# Exploring a nanobody interface on a bacterial acetyltransferase

The target is 2,3,4,5-tetrahydropyridine-2,6-dicarboxylate N-acetyltransferase from Cytophagales, possibly just one domain of it. The site is mostly loops, mixing exposed backbone with aromatic, polar and charged side chains. All structures and binding outcomes here are computed rather than measured.

Target sequence: MYIYGASGHGRVIIDLIESFEKIHGIFDDNPEKQEILGYPVLGAIPNHFIFKSSLFIAIGDNATRRRIALDLEDRVRFANIIHDSAIFSKRAYLGSGCVVMEGAIVKVNSTLGDQVIVNTGASIDHDCNIGDYVHIAPQATLCGGINVGEGSLIGANAIILPGVQIGKWCTVGAGSIVHQDIPDGHKWIGNKVMPQPVPMVVGK

Starting nanobody: QVQLVESGGGLVQAEGSLRLSCLVSGDISNVQRMGWYRQAPGKQREFVARIWANGFIDYADSVRGRFTISKDNSKKTLYLQMGSLQPEDTAVYYCRLQSYDTYWGQGTQVTVSS

Folding the sequences together gives this model.
């Protein structure tokens, strides 16, 4: 497996997989990054680099992860990572490039798109549909029948009540209890729903 | 192995409609999702519409309300009904099937004249 990203999320991914996956190389565009957890950082991916194995994009920022995925999707197969301590239903579905962290739970008939992060201890109950490039932060709880649009961030320890529809490029603040729908490009802070900037490059 | 063959492309005037078909051959028992993508000259290939194994459907914002994805499992065929076509919808349209592996068709040209 190759890894793109040598920052905080990169450390988490290396630590998650190194005991059962061979790490063939770690890339990062920042030339100041030389080493991560004892592994050399190889710099940026060369334009004609031939991947011998799958790639995992270890970038926490949803818009940045999307940009990199779109640049590389015709050159490499994106790996999925499901930790052994996670519970992923045999009747759930996922795309490519996803990670399901320690203690995370994905229940029956739920779908994960591409490049989804289901972070440590997060739970996604039955019949949820999670869009591409979504991040479900640690200990977030999605009840049944929830939709989350592309690029949205569900903050740590947030609770999303049954049947709630969350649009694209939304942010749910950490520790929030969400009991109503959130339109595209909005954030839930405290008990308020407010517009937020949507990345223009991503929206095209 | 799985093979995808698109058809139904062509030249159409603005505000016109087309129906694309994608015939699937081979084993589809493990299909996670099927969809349509498009690539205009000099642009990156972009998502258009997708249907998941559980029946969930999503669309790109640029086509929502104008395009409809559907499938016929008995005919192993994926459809894209395109309405209210605009010159900016001009592209090569690709069918995609995702299982354990990803499969692409060869594409069908759609040209919308003003």
């Amino acid at each position: 497996m190759y890894i793109y990203g040598a920052s905080g999320h990169g450390r988490v991914i290396i630590d998650l997989i190194e005991s059962f996956e061979k790490i063939h190389g770690i890339f990062d565009d920042n030339p100041e990054k030389q080493e991560i957890l004892g592994y050399p950082v190889l710099g940026a991916i060369p334009n004609h680099f031939i991947f011998k194995s799958s790639l995992f994009i270890a970038i926490g920022d949803n818009a940045t992860r999307r940009r990199i995925a779109l640049d590389l999707e015709d050159r490499v197969r994106f790996a999925n990572i499901i930790h052994d301590s996670a519970i992923f239903s045999k009747r759930a579905y996922l795309g490519s490039g996803c990670v399901v962290m320690e203690g995370a739970i994905v229940k029956v008939n739920s779908t994960l798109g591409d490049q989804v992060i289901v972070n440590t201890g997060a739970s996604i109950d039955h019949d949820c549909n999670i869009g591409d490039y979504v991040h479900i932060a640690p200990q977030a709880t999605l009840c049944g029948g929830i939709n989350v649009g592309e690029g949205s961030l569900i903050g740590a320890n947030a609770i999303i009540l049954p049947g709630v529809q969350i649009g694209k490029w939304c942010t749910v603040g950490a520790g929030s209890i969400v009991h109503q729908d959130i339109p595209d490009g909005h954030k839930w802070i405290g008990n308020k729903v407010m517009p937020q900037p949507v990345p223009m490059v991503v929206g095209k | 192995q799985v093979q995808l063959v698109e058809s139904g492309g062509g030249l159409v005037q603005a505000e016109g409609s087309l129906r694309l078909s994608c015939l699937v051959s081979g084993d589809i028992s493990n299909v996670q999702r099927m969809g349509w993508y498009r690539q205009a000259p000099g642009k990156q290939r972009e998502f258009v519409a997708r249907i998941w194994a559980n029946g969930f459907i999503d669309y790109a914002d640029s086509v929502r309300g104008r395009f409809t994805i559907s499938k016929d499992n008995s005919k192993k065929t994926l459809y894209l009904q395109m309405g209210s076509l605009q010159p900016e919808d001009t592209a090569v349209y690709y069918c995609r099937l995702q299982s354990y592996d990803t499969y692409w068709g060869q594409g069908t040209q759609v040209t919308v004249s003003s």

Numbering is sequential along each chain, with no antibody scheme applied. Initially, the nanobody's CDR2 loop supplies most contacts, with its Trp52 lying against target Thr111, Leu112 and Gly113. Each step mutates the nanobody and compares the result with the working design, the best one so far.

## Step 1: Gln32→Lys

Gln32, in CDR1, rests against target Tyr93.

Q: Does Gln32→Lys give the target a stronger predicted partner than the working design?

A: Yes, a stronger one, and it is carried forward. Lysine still meets Tyr93, but the pose shifts. Binder Trp52 gains contact with target Tyr93 and Leu94, while binder Asn54 reaches Tyr93 and loses its hydrogen bond to target Asn129. The benefit may come from this reseating.

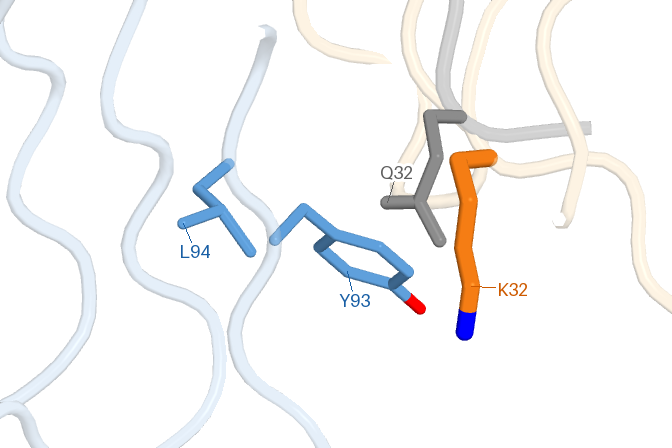
Gln32→Lys near Tyr93 and Leu94, with the old side chain gray, the new one orange and target residues blue. Each close-up shows one of several predicted models, with close polar atoms joined by dashes; a bond that most other predictions lack is treated as absent in the text.

## Step 2: Arg33→Lys

Arg33, also in CDR1, forms a salt bridge with target Asp114.

Q: In the model, does Arg33→Lys tighten or loosen the complex?

A: It loosens it greatly, leaving no reliable pose, so arginine stays. Lysine is also positive, which suggests that charge alone does not determine what fits here.

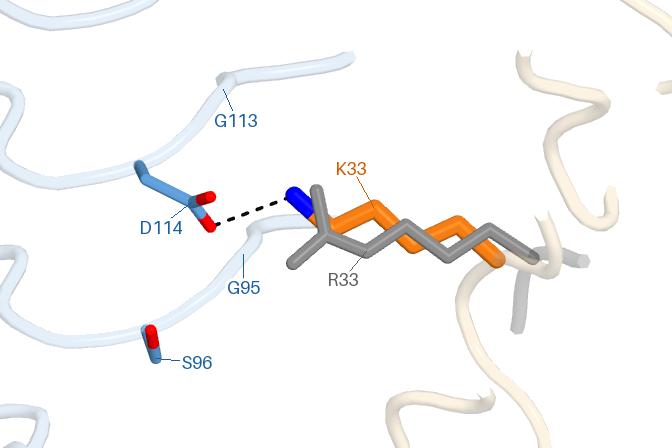
Arg33→Lys beside target Gly95, Ser96, Gly113 and Asp114.

## Step 3: Asp101→Leu

In the working design, Asp101 of CDR3 pairs with target Arg77.

Q: Is Asp101→Leu expected to increase affinity?

A: No, a large decrease is expected, and the mutation is dropped. The model cannot place the nanobody with confidence. Leucine probably removes a useful salt bridge while offering the charged arginine only a greasy surface.

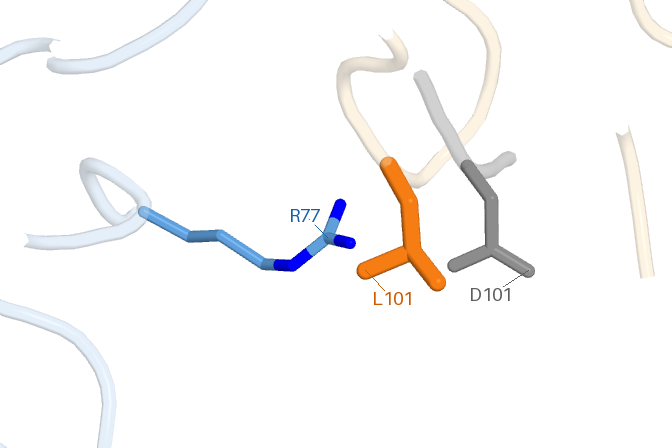
Asp101→Leu beside target Arg77.

## Step 4: Lys32→Arg

CDR1's Lys32 leans on target Tyr93.

Q: If we swap in Lys32→Arg, does the modelled nanobody hold on any differently?

A: Yes, it loses some hold, so lysine remains. Arginine only grazes target Asn80, Tyr93, Leu94 and Gly95, and binder Asp61 loses contact with target Lys168. The broader tip may settle less easily against the tyrosine.

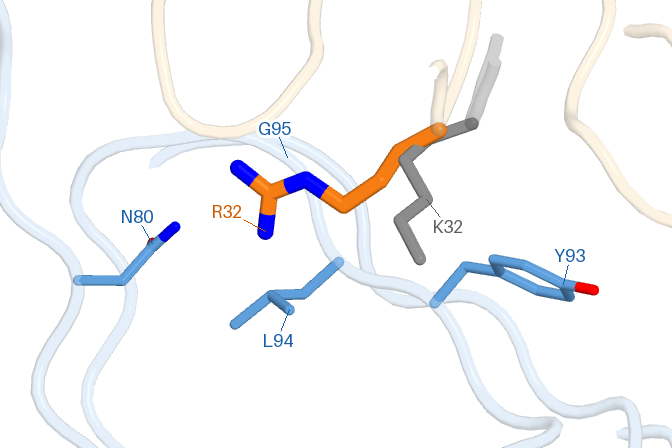
Lys32→Arg with target Asn80, Tyr93, Leu94 and Gly95.

## Step 5: Arg33→Pro

CDR1's Arg33 still bridges to target Asp114.

Q: True or false: Arg33→Pro is predicted to favor binding.

A: False; it is predicted to disfavor binding strongly and is discarded. No dependable pose emerges. Proline restricts the backbone and lacks an amide hydrogen, so it may distort the end of CDR1.

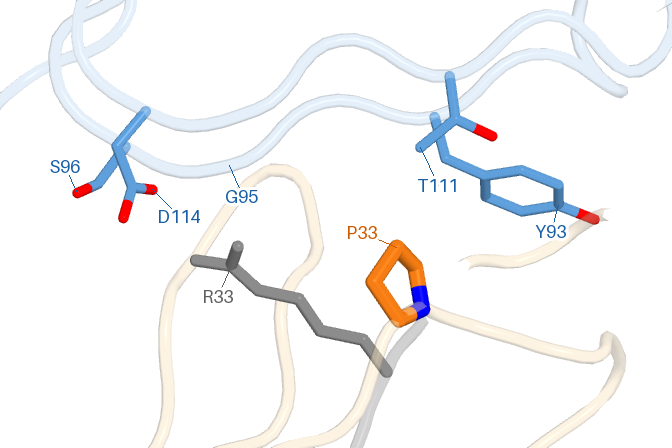
Arg33→Pro among target Tyr93, Gly95, Ser96, Thr111 and Asp114.

## Step 6: Asn54→Ile

Asn54, in CDR2, touches target Tyr93 and Asn109 and hydrogen-bonds to the latter's backbone.

Q: Does Asn54→Ile make a stronger predicted partner?

A: No, a far weaker one with no convincing placement, so asparagine stays. Isoleucine's side chain cannot form hydrogen bonds, and its branching may also strain the loop.

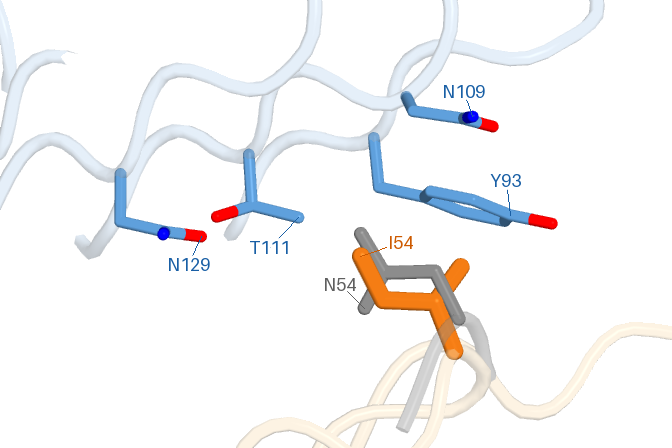
Asn54→Ile near target Tyr93, Asn109, Thr111 and Asn129.

## Step 7: Arg50→Glu

Arg50 of CDR2 makes a salt bridge with target Asp132.

Q: Does Arg50→Glu tighten or loosen the computed complex?

A: It loosens it severely and is rejected. The pose becomes uncertain. Reversing the charge likely turns attraction into repulsion from Asp132, with the acidic target Asp114 also nearby.

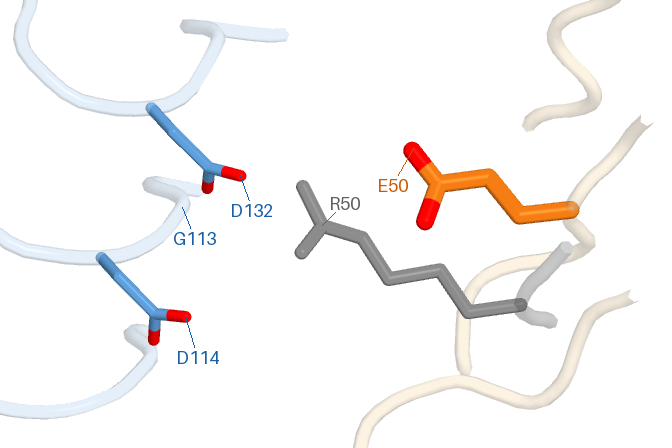
Arg50→Glu with target Gly113, Asp114 and Asp132.

## Step 8: Phe56→Trp

Phe56, in CDR2, lies against target Asn129.

Q: Should we expect Phe56→Trp to raise affinity?

A: No, a steep fall is expected, and phenylalanine is retained. The model finds no trustworthy arrangement. Both side chains are aromatic, so tryptophan's larger double ring may simply lack room.

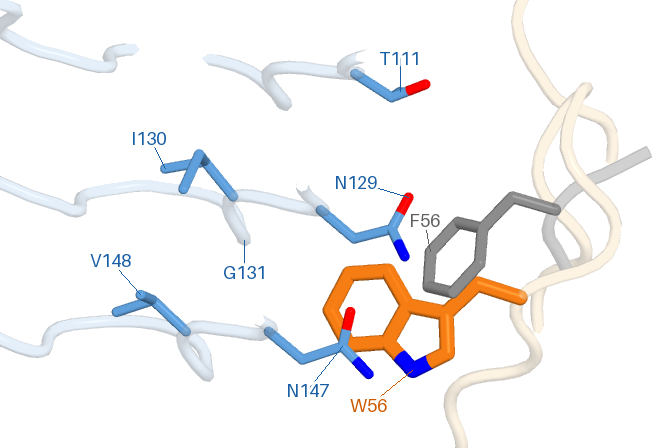
Phe56→Trp beside target Thr111, Asn129, Ile130, Gly131, Asn147 and Val148.

## Step 9: Arg50→Lys

CDR2's Arg50 remains paired with target Asp132.

Q: With Arg50→Lys swapped in, does the predicted grip change?

A: Yes, it becomes far weaker, without a settled pose, so arginine stays. Since lysine preserves the charge, this position probably also needs arginine's reach or its flat tip, which can donate several hydrogen bonds.

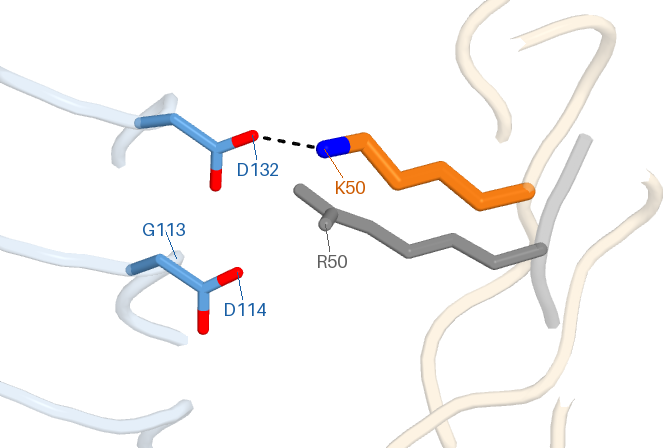
Arg50→Lys with target Gly113, Asp114 and Asp132.

## Step 10: Asn54→Leu

CDR2's Asn54 sits against target Tyr93 and Asn109, bonded to the Asn109 backbone.

Q: True or false: Asn54→Leu would favor binding in the model.

A: False; modelled binding suffers badly, no clear pose is found, and the mutation is dropped. Leucine resembles asparagine in shape yet fares like isoleucine, pointing to the polar amide as the missing ingredient.

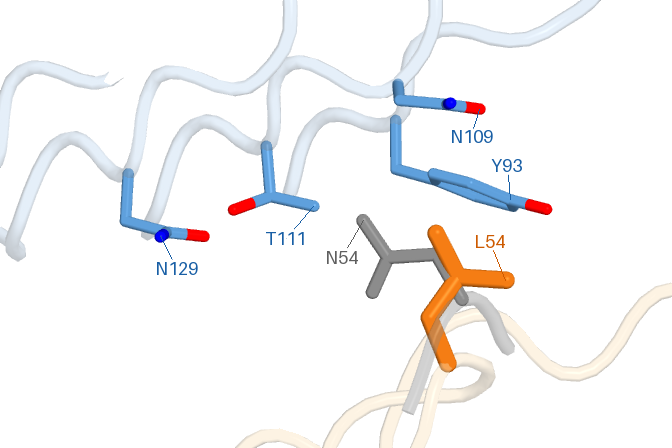
Asn54→Leu near target Tyr93, Asn109, Thr111 and Asn129.

## Step 11: Asp58→Glu

Asp58, in CDR2, has no consistent contact with the target.

Q: Is the Asp58→Glu variant predicted to be a stronger partner?

A: Yes, and it becomes the working design. Glutamate keeps the charge and adds one carbon, but makes no lasting contact either. The contacts do not explain this gain.

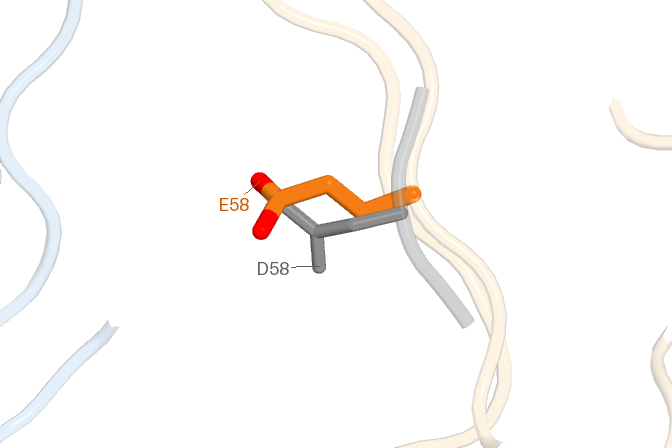
Asp58→Glu, with no target residue close enough to draw.

## Step 12: Tyr100→His

Tyr100, in CDR3, only brushes target Arg77.

Q: In the model, does Tyr100→His tighten or loosen the complex?

A: It tightens it, and histidine is kept. The smaller ring has no stable target contact. Elsewhere, binder Asn54 regains its hydrogen bond to target Asn129, and binder Asp61 no longer sits close to the like-charged target Asp184. The benefit is probably indirect.

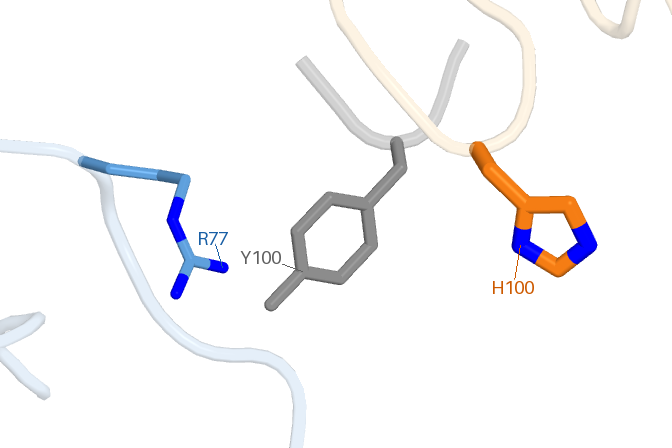
Tyr100→His near target Arg77.

## Step 13: Lys32→Gln

Lys32 in CDR1 still rests on target Tyr93.

Q: Is Lys32→Gln expected to increase affinity?

A: No, essentially no change is expected, so lysine stays. Glutamine hydrogen-bonds to the target's Leu94 backbone, and binder Asn54 gains contact with target Tyr93 and Asn109, including a hydrogen bond to the latter. However, Asn54 loses its bond to target Asn129, and binder Phe56 leaves target Asn147. These trades appear to cancel.

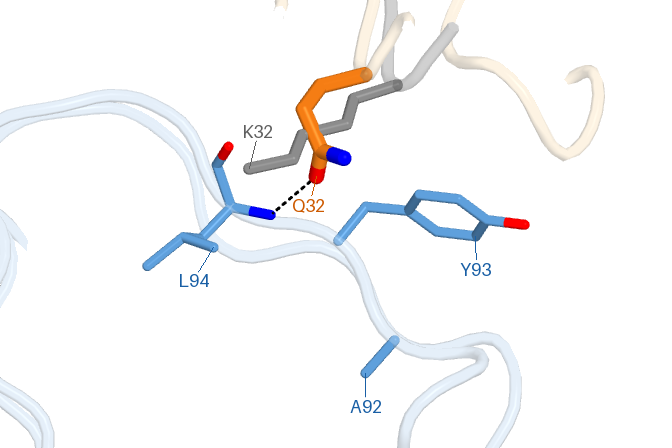
Lys32→Gln beside target Ala92, Tyr93 and Leu94.

## Step 14: Arg33→Ser

CDR1's Arg33 holds its salt bridge with target Asp114.

Q: If we swap in Arg33→Ser, does the modelled hold change?

A: Yes, it improves, and serine is adopted despite having no regular target contact. Framework Gln44 now meets target Leu70, and binder Asn54 touches target Tyr93 and hydrogen-bonds to Asn109. Three binder–target contacts go: Lys32's packing with Tyr93, Asn54's bond with Asn129, and Phe56's packing with Asn147.

The salt bridge from position 33 is apparently dispensable. A small side chain may let the nanobody resettle, without lysine's length or proline's backbone constraint.

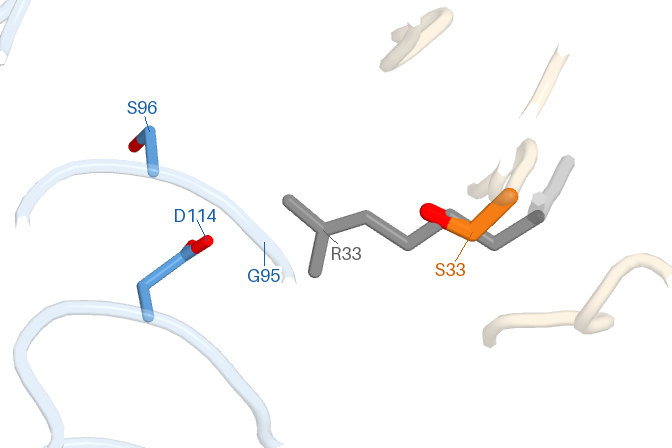
Arg33→Ser near target Gly95, Ser96 and Asp114.

## Step 15: Lys32→Gln

With serine beside it in CDR1, Lys32 only skims target Tyr93 and Leu94.

Q: True or false: relative to this working design, Lys32→Gln is predicted to favor binding.

A: True, and it is kept. Glutamine both lies against Tyr93 and hydrogen-bonds to the Leu94 backbone. The same mutation was neutral in step 13, so its value seems to depend on context: here lysine has little contact left to give up.

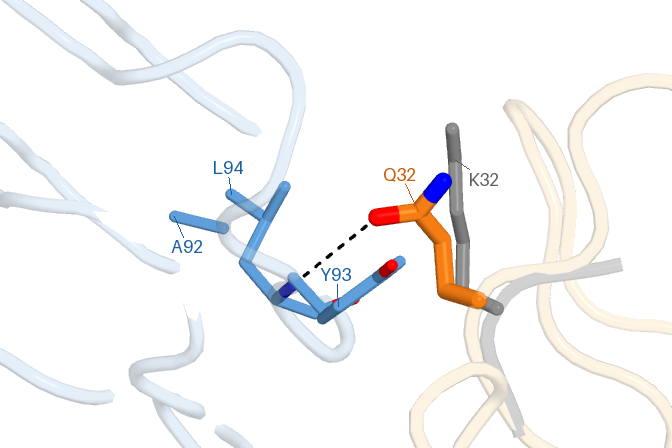
Lys32→Gln with target Ala92, Tyr93 and Leu94.

## The resulting design

The best design overall comes from step 15. It carries Arg33→Ser + Asp58→Glu + Tyr100→His, with position 32 back at its original glutamine. It has a confidently modelled interface and is predicted to bind far better than the start, although none of the three new residues makes a steady target contact.

Final nanobody: QVQLVESGGGLVQAEGSLRLSCLVSGDISNVQSMGWYRQAPGKQREFVARIWANGFIEYADSVRGRFTISKDNSKKTLYLQMGSLQPEDTAVYYCRLQSHDTYWGQGTQVTVSS

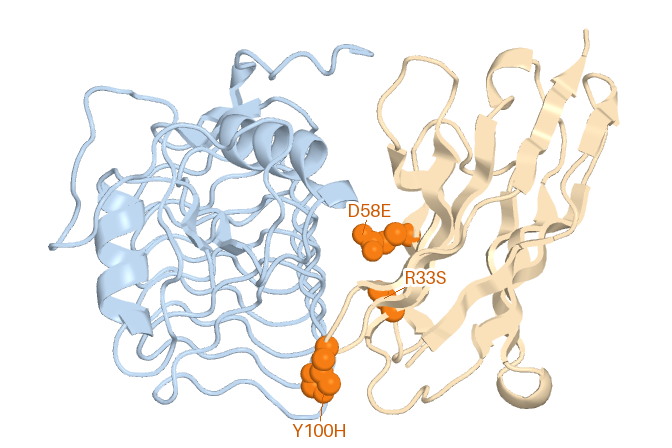
The final complex, with the target pale blue, the nanobody pale orange and side chains that differ from the start as orange spheres.

## What this target wants

The predictions favor an aromatic and polar core in CDR2. Binder Trp52 covers target Tyr93, Leu94 and Thr111 through Gly113, with binder Ala53 also against Tyr93. Position 54 favors asparagine for hydrogen bonds to target Asn109, and position 56 favors phenylalanine against target Asn129. In CDR1, the preferred pair is a small Ser33 alongside Gln32, whose amide can reach the target's Leu94 backbone.

Complementary charges surround this core. Mutations support binder Arg50 opposite target Asp132 and binder Asp101 opposite target Arg77. The final model also pairs binder Arg96 with target Asp114, binder Arg45 with target Glu73 and Asp74, and binder Asp61 with target Lys168, though Asp61 again lies near the acidic target Asp184. Binder Gln44 meets target Leu70 and Asp71, and binder Gln98 meets target Gly95 and Ser96. These additional contacts remain untested by mutation, as do Trp52 and Ala53.

On the binder, the predictions favor Glu58 and His100 at the margins. They argue against hydrophobic replacements at 54 or 101, tryptophan at 56, arginine at 32, lysine or proline at 33, and lysine or glutamate at 50.